# Refining a minibinder against a VapC family toxin

The target is a VapC family toxin from a type II toxin-antitoxin system of an uncultured Parolsenella species. Its binding site is largely helical, with nonpolar side chains and a tyrosine alongside polar and charged residues.

Target sequence: MSMVIDTNVWIDMFDGDRPHSPSSIKSLQGLSRCGVDLLFAVTSVKDVHYMLMNKLKHVIREDTGTLEPSALAAASSYANACIEMMNSQATAIGVDMSDVWLAEKYCKQFSDFEDCLVIAAARRAHADCIVTNDERFLRQRLFAAMRPEEALCLAKG

Starting minibinder, 67 residues: MDPKYMKMILNYFIQKLLDFVRGADDDDDDEDDEEELERLAEELRNAESQDELDEVFKKLLDRIMNR

Co-folded model of the target and the binder:
């Protein structure tokens, strides 16, 4: 059983301030204990890194009123370690040109091109579902998508 | 290097995890989790070297994914 973990769920793992962080952490830990193969689209890595850097800059600026070079270095070190952990605990789906061609077709029905790329990658990898908290992604019918807690129920069942 | 920023970041997320564990008071596994996170917060307060900070960081990340 394999599941593609969407960007917003990875960010929930590393940003405890997010409303879905508790359920996402608990659910991904449960999926790993069930022996589910966790996958991610390689393009999610840049988004996770970018979002973490923005969060960490915000946290530091709110506390100190400034962003010194050493603060940026610490933020970068944290974000890089999170990406390393992501890559150690899950498997990247590489990019393929066929994903672009399929995403162009899907975009006629579902407007978010980046999500269409994730769907195309998930289909090529033969994943059982995509795990996400994005409401628009959950409503589309191109590929099976569910919330982290629902994915955990499926894996247990 | 200036350890204060890494301490700030680690403390921020350790406290968010503590808030999560304390807020989920119906979960049987959370009492051990809270004790471990409190111990990690104490280790962070006492960390003075990069090696000590790296150890705290490794423990935090392991806890996020390997529990």
């Amino acid at each position: 059983m394999s599941m593609v973990i969407d960007t917003n769920v990875w960010i929930d793992m590393f940003d405890g301030d997010r409303p879905h962080s508790p359920s996402s952490i608990k659910s991904l830990q449960g999926l790993s204990r069930c022996g589910v193969d966790l996958l991610f689209a390689v393009t999610s890595v840049k988004d996770v890194h970018y979002m973490l850097m923005n969060k960490l800059k915000h946290v530091i600026r709110e506390d100190t009123g400034t962003l010194e070079p050493s603060a940026l270095a610490a933020a970068s070190s944290y974000a890089n370690a999170c990406i390393e952990m992501m890559n150690s605990q899950a498997t990247a789906i590489g990019v393929d040109m066929s994903d672009v061609w399929l995403a162009e077709k899907y975009c006629k029905q579902f407007s978010d091109f980046e999500d269409c790329l994730v769907i195309a990658a998930a289909r090529r990898a033969h994943a059982d579902c995509i795990v996400t908290n994005d409401e628009r992604f959950l409503r589309q019918r191109l590929f099976a998508a569910m919330r982290p807690e629902e994915a955990l129920c499926l894996a247990k069942g | 290097m200036d350890p204060k920023y890494m301490k700030m970041i680690l403390n921020y997320f350790i406290q968010k995890l503590l808030d999560f564990v304390r807020g989920a008071d119906d979960d049987d596994d959370d009492e051990d989790d809270e004790e471990e996170l409190e111990r990690l917060a104490e280790e962070l307060r006492n960390a003075e070297s990069q090696d000590e900070l790296d150890e705290v960081f490794k423990k935090l990340l392991d806890r996020i994914m390997n529990r």

The binder meets this site through helices 1 and 3. Each variant is built on the running best, initially the starting design, and compared with it. All structures and outcomes are computed predictions rather than laboratory measurements.

## p.Arg63Lys

Binder Arg63, in helix 3, makes a backbone hydrogen bond with target Gln29. Replacing it with lysine is predicted to be harmless but brings no gain, so the running best stands. The bond persists, probably because it does not depend on the binder side chain.

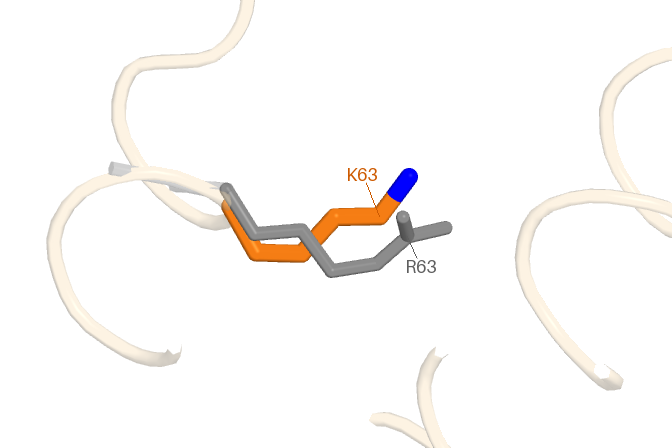
Close-up of p.Arg63Lys, with the old side chain gray and the new one orange; target residues, otherwise blue, are too distant to appear. Dashes in these pictures mark polar contacts in a single prediction; the text goes by what most predictions agree on, which may be fewer bonds.

## p.Tyr5Phe and p.Phe13Tyr

In helix 1, binder Tyr5 touches target Ile60, Ser70 and Ala71 and hydrogen-bonds to Glu68, while binder Phe13 meets target Asp15, Leu56 and Tyr78. When their identities are exchanged, predicted affinity decreases sharply. The binder cannot be placed reliably, and either the lost hydroxyl or the added one could be responsible.

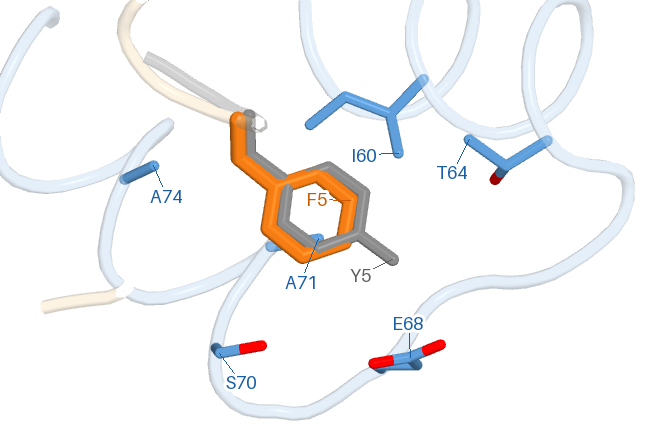
p.Tyr5Phe beside target Ile60, Glu68, Ser70 and Ala71.

## p.Tyr12Glu

Binder Tyr12, in helix 1, hydrogen-bonds to target Asp17 and Lys55 and rests against Val59. Glutamate here is expected to reduce affinity greatly. No dependable binding geometry emerges, but losing the ring while bringing negative charge near target Asp17 is a plausible cause.

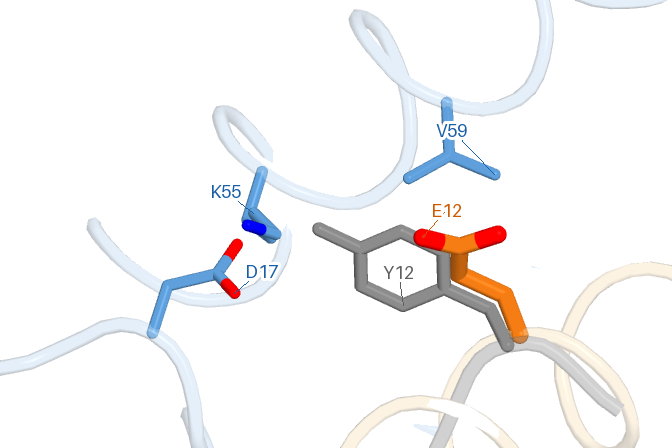
p.Tyr12Glu with target Asp17, Lys55 and Val59.

## p.Lys16His

One turn along, binder Lys16 touches target Gly16 and forms a salt bridge with Asp17. Histidine is predicted to be very harmful, and the binder's placement becomes uncertain. Being shorter and mostly uncharged, histidine probably cannot sustain the bridge.

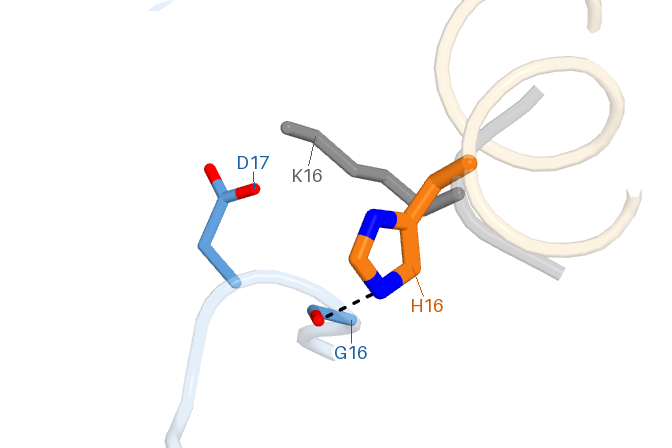
p.Lys16His near target Gly16 and Asp17.

## p.Phe57Tyr

Binder Phe57, in helix 3, lies against target Tyr78 and Ala81. With tyrosine, predicted affinity decreases steeply. The modelled complex is too uncertain to reveal contacts, though the hydroxyl may be hard to accommodate against this mostly nonpolar patch.

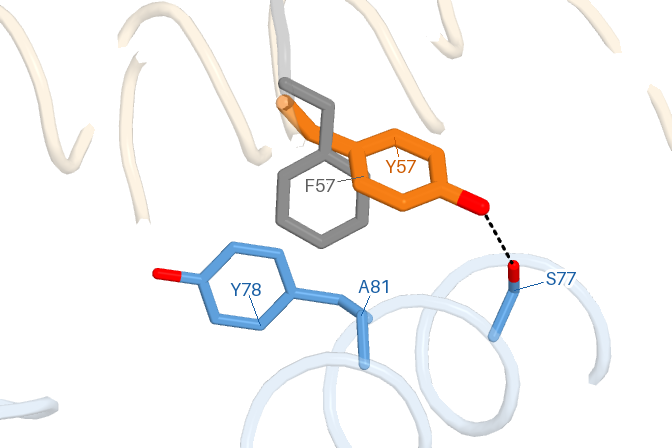
p.Phe57Tyr with target Ser77, Tyr78 and Ala81.

## p.Leu17Tyr

Binder Leu17, in helix 1, only grazes target Ile25. Tyrosine is expected to enhance affinity, and this variant becomes the running best. The ring lies against target Gly16 and Ile25, and the hydroxyl hydrogen-bonds to the Met13 backbone. Greater reach with a polar tip likely explains the gain, despite binder Tyr12 losing its bond to target Lys55.

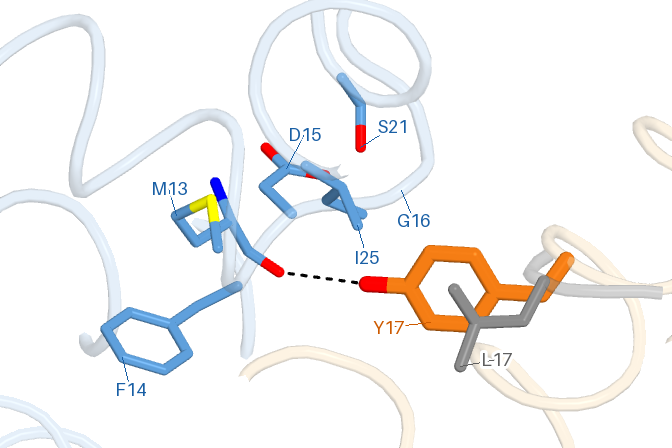
p.Leu17Tyr among target Met13, Phe14, Gly16 and Ile25.

## p.Asp26Asn

Binder Asp26, in a loop, brushes target Lys26. Asparagine leaves predicted affinity about the same and is not retained. It makes no lasting target contact, suggesting that the original charge contributes little.

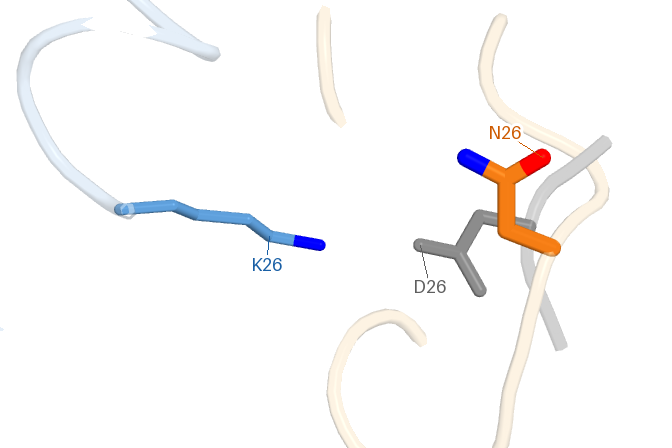
p.Asp26Asn near target Lys26.

## p.Asp2Leu

Binder Asp2, in the N-terminal loop, has marginal contact with target Ser70. Leucine is predicted to be harmful and is discarded. Its contact is equally marginal, so the interface offers no clear explanation.

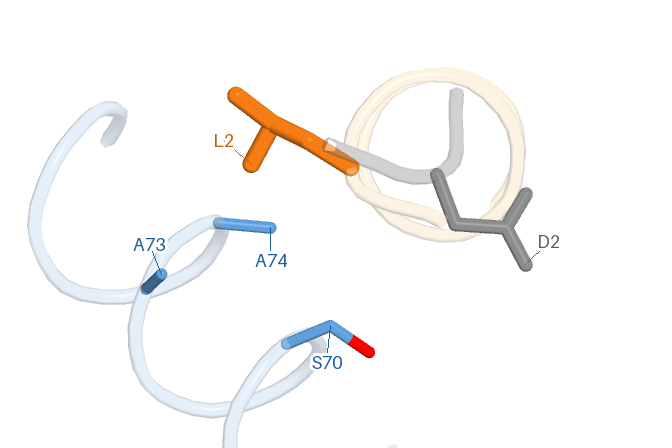
p.Asp2Leu with target Ser70, Ala73 and Ala74.

## p.Lys16Arg

Arginine replaces binder Lys16, which touches target Gly16 and pairs with Asp17. Predicted affinity decreases, so lysine stays. The salt bridge survives, but the Gly16 contact disappears and binder Tyr12 parts from target Asp17. Although contacts form elsewhere, the position appears to need lysine's shape as well as its charge.

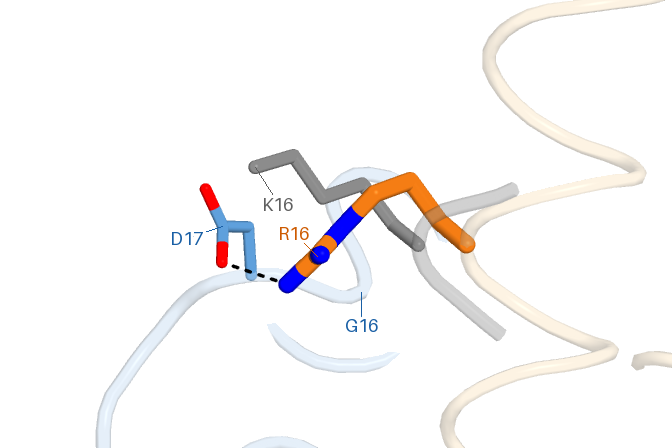
p.Lys16Arg beside target Gly16 and Asp17.

## p.Phe20Ile and p.Asp27Glu

Binder Phe20, in helix 1, rests on target Pro22, while binder loop residue Asp27 has no consistent target partner. Together the replacements are predicted to be helpful, and both enter the running best.

Ile20 meets target Gly16, Ser21 and Pro22, whereas Glu27 remains unengaged. Binder Tyr17 adds a hydrogen bond to the target Phe14 backbone, and binder Tyr12 switches its bond from target Asp17 to Lys55. A closer fit around isoleucine is plausible, but neither replacement is tested alone.

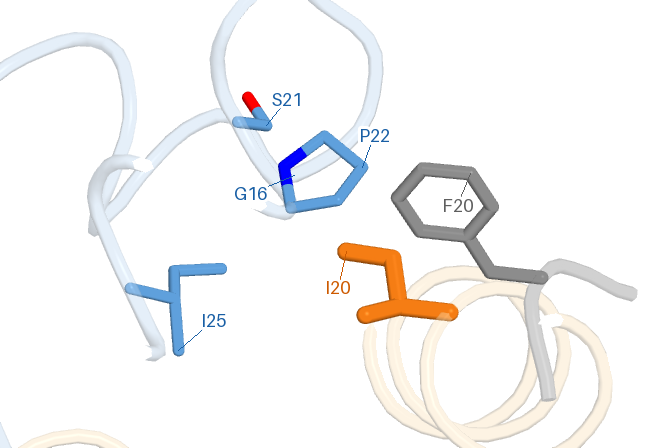
p.Phe20Ile with target Gly16, Ser21, Pro22 and Ile25.

## p.Phe57Met

Methionine replaces binder Phe57 opposite target Tyr78 and Ala81. Predicted affinity increases, making this the running best. Met57 keeps both partners, and binder Ile64 picks up contact with target Met13. A flexible nonpolar chain may settle here more easily than either aromatic ring.

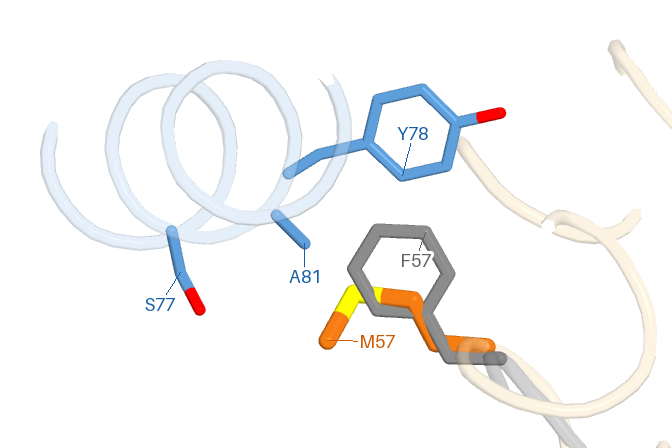
p.Phe57Met beside target Ser77, Tyr78 and Ala81.

## p.Asp2Glu

Glutamate lengthens binder Asp2, which scarcely reaches target Ser70. The replacement is predicted to be neutral and is not kept. Glu2 contacts Ser70 more fully but approaches the like charge of target Glu68, and these effects may cancel.

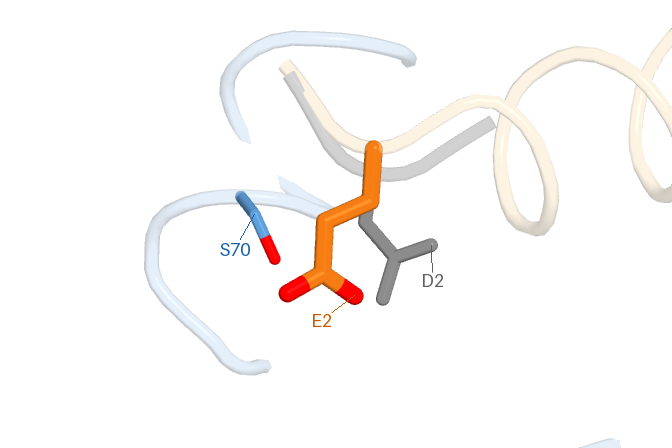
p.Asp2Glu near target Ser70.

## p.Asp2Glu and p.Arg45Lys

This variant again replaces binder Asp2, which grazes target Ser70, and also changes Arg45, a helix 2 residue without stable target contact. Predicted affinity is essentially unchanged, and neither is adopted. Glu2 again touches target Ser70 near Glu68, while Lys45 stays unengaged, which likely explains why it adds nothing.

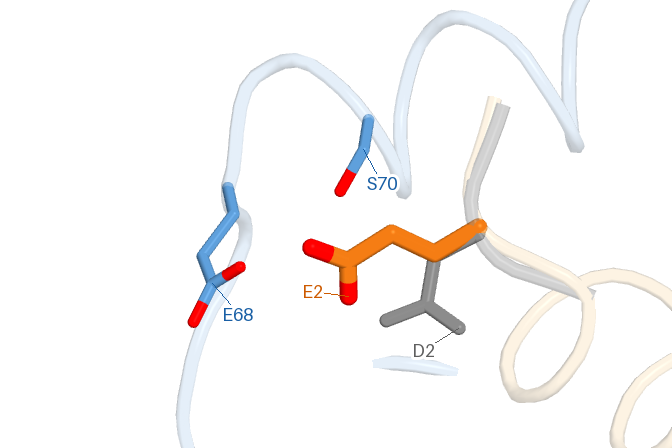
p.Asp2Glu with target Glu68 and Ser70.

## p.Met57Ser and p.Met65Arg

In helix 3, binder Met57 contacts target Tyr78 and Ala81, and binder Met65 contacts target Trp10, Phe14, Met85 and Gln89. The pair of replacements is expected to reduce affinity and is dropped. Ser57 hardly reaches its partners, while Arg65 gains a hydrogen bond to target Ser88 but loses Trp10 and Phe14. Diminished nonpolar packing at either position could account for the result.

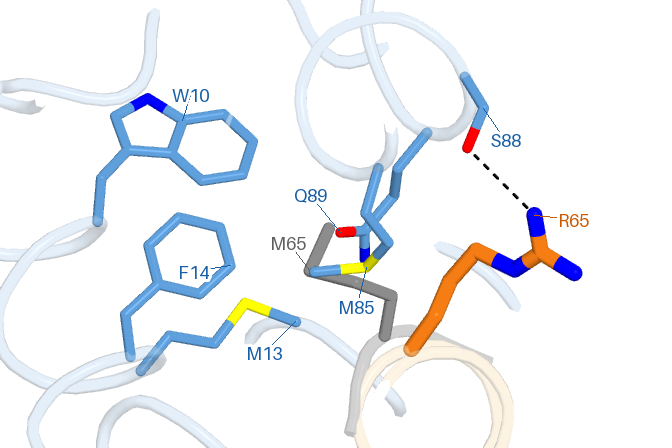
p.Met65Arg among target Trp10, Phe14, Met85, Ser88 and Gln89.

## p.Tyr17Ile and p.Leu61Lys

Binder Tyr17 bonds to the target backbone at Met13 and Phe14, and binder Leu61, in helix 3, nestles among target Phe14, Ala81, Cys82 and Met85. Replacing both is predicted to be severely harmful. Ile17 loses the hydrogen bonds and only skims target Gly16 and Ile25. Lys61 bonds to target Tyr78 but loses Phe14 and brings charge into nonpolar surroundings. Both may contribute, and neither is kept.

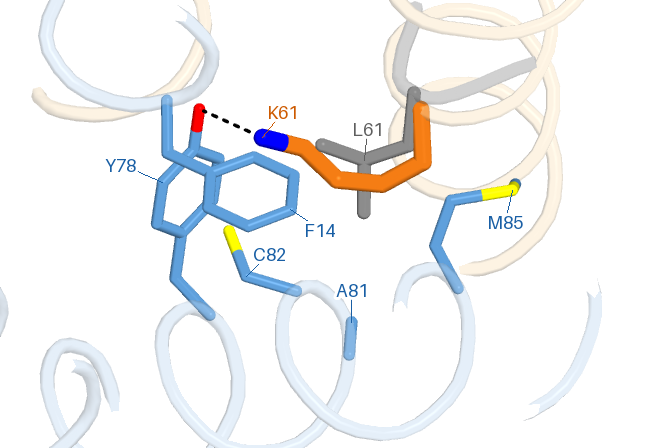
p.Leu61Lys with target Phe14, Tyr78, Ala81, Cys82 and Met85.

## p.Met8His and p.Phe13Leu

In helix 1, binder Met8 touches target Ile60, Asp63 and Thr64, and binder Phe13 touches target Asp15, Leu56 and Tyr78. The combination is predicted to be harmless, without displacing the running best. His8 keeps only Asp63, now with a hydrogen bond, and Leu13 keeps only Tyr78. New polar contacts may offset the lost packing.

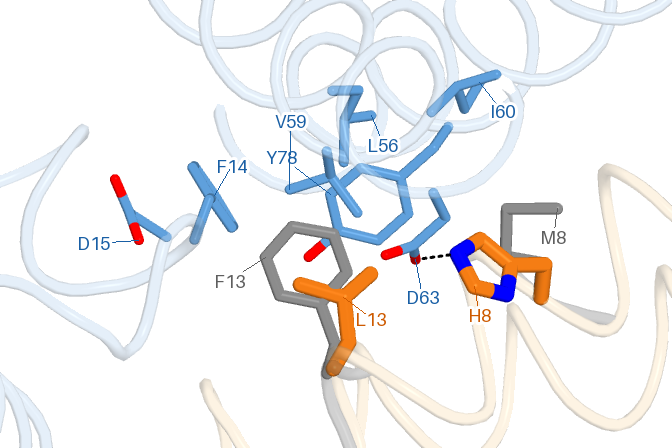
p.Met8His and p.Phe13Leu near target Asp15, Leu56, Ile60, Asp63 and Tyr78.

## p.Asp62Met

Binder Asp62, in helix 3, lightly touches target Met85. With methionine, predicted affinity holds steady, so aspartate remains. Met62 sits more fully against Met85, but this contact may be too peripheral to matter.

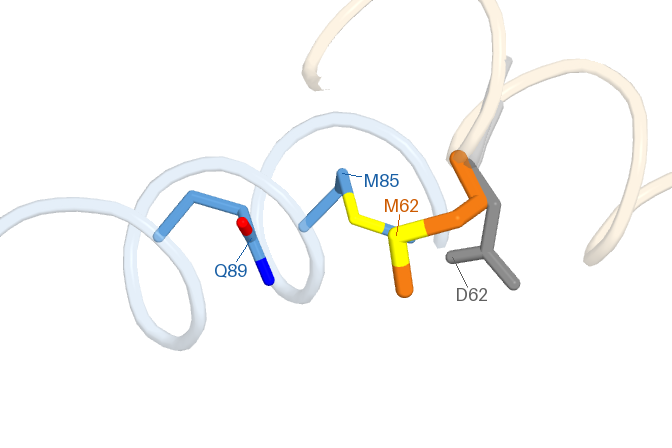
p.Asp62Met beside target Met85 and Gln89.

## p.Met8Ile

Isoleucine replaces binder Met8, which lies against target Ile60, Asp63 and Thr64. Affinity is expected to stay about level, and the running best is unchanged. Ile8 retains only Asp63, suggesting that the other contacts are dispensable.

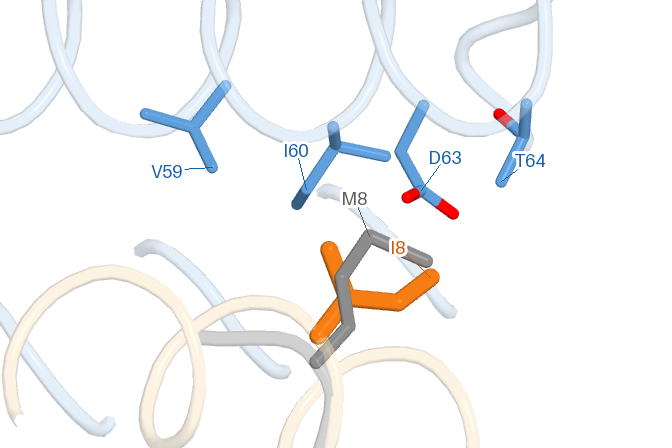
p.Met8Ile with target Val59, Ile60, Asp63 and Thr64.

## p.Leu17Tyr, p.Phe20Ile, p.Asp27Glu and p.Phe57Met together

The best design overall carries these four replacements. Its interface is modelled with confidence, and its predicted affinity is far above that of the starting design.

Final sequence: MDPKYMKMILNYFIQKYLDIVRGADDEDDDEDDEEELERLAEELRNAESQDELDEVMKKLLDRIMNR

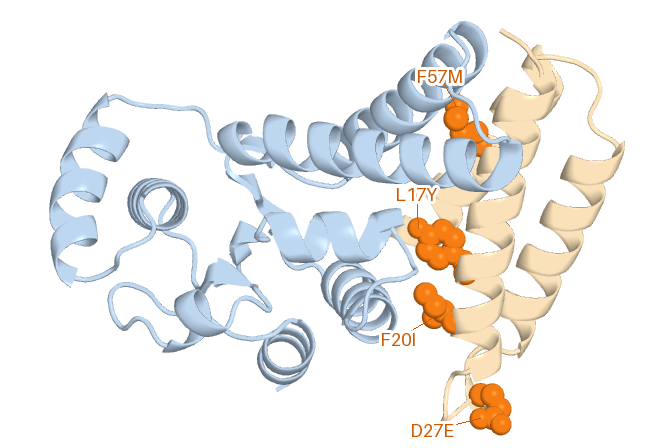
The final complex, with the target pale blue, the binder pale orange and the replaced side chains as orange spheres.

On binder helix 1, the predictions favor tyrosine at position 12 against target Lys55 and Val59, lysine at 16 to pair with target Asp17, and tyrosine at 17 to reach the target backbone. Isoleucine at 20 is favored in company with Glu27. Binder Tyr5, Ile9 and Phe13 extend the interface over target Leu56, Ile60 and Tyr78.

On helix 3, they favor flexible nonpolar side chains: Met57, Leu61 and Met65 cover the target surface around Phe14, Tyr78, Ala81 and Met85. Binder positions 8, 26, 62 and 63 tolerate the alternatives tried.

The predictions argue against glutamate at binder position 12, histidine or arginine at 16, tyrosine at 57 and leucine at 2. On the evidence of paired replacements only, they also discourage exchanging the aromatics at 5 and 13, and putting small polar or charged residues on the nonpolar face of helix 3.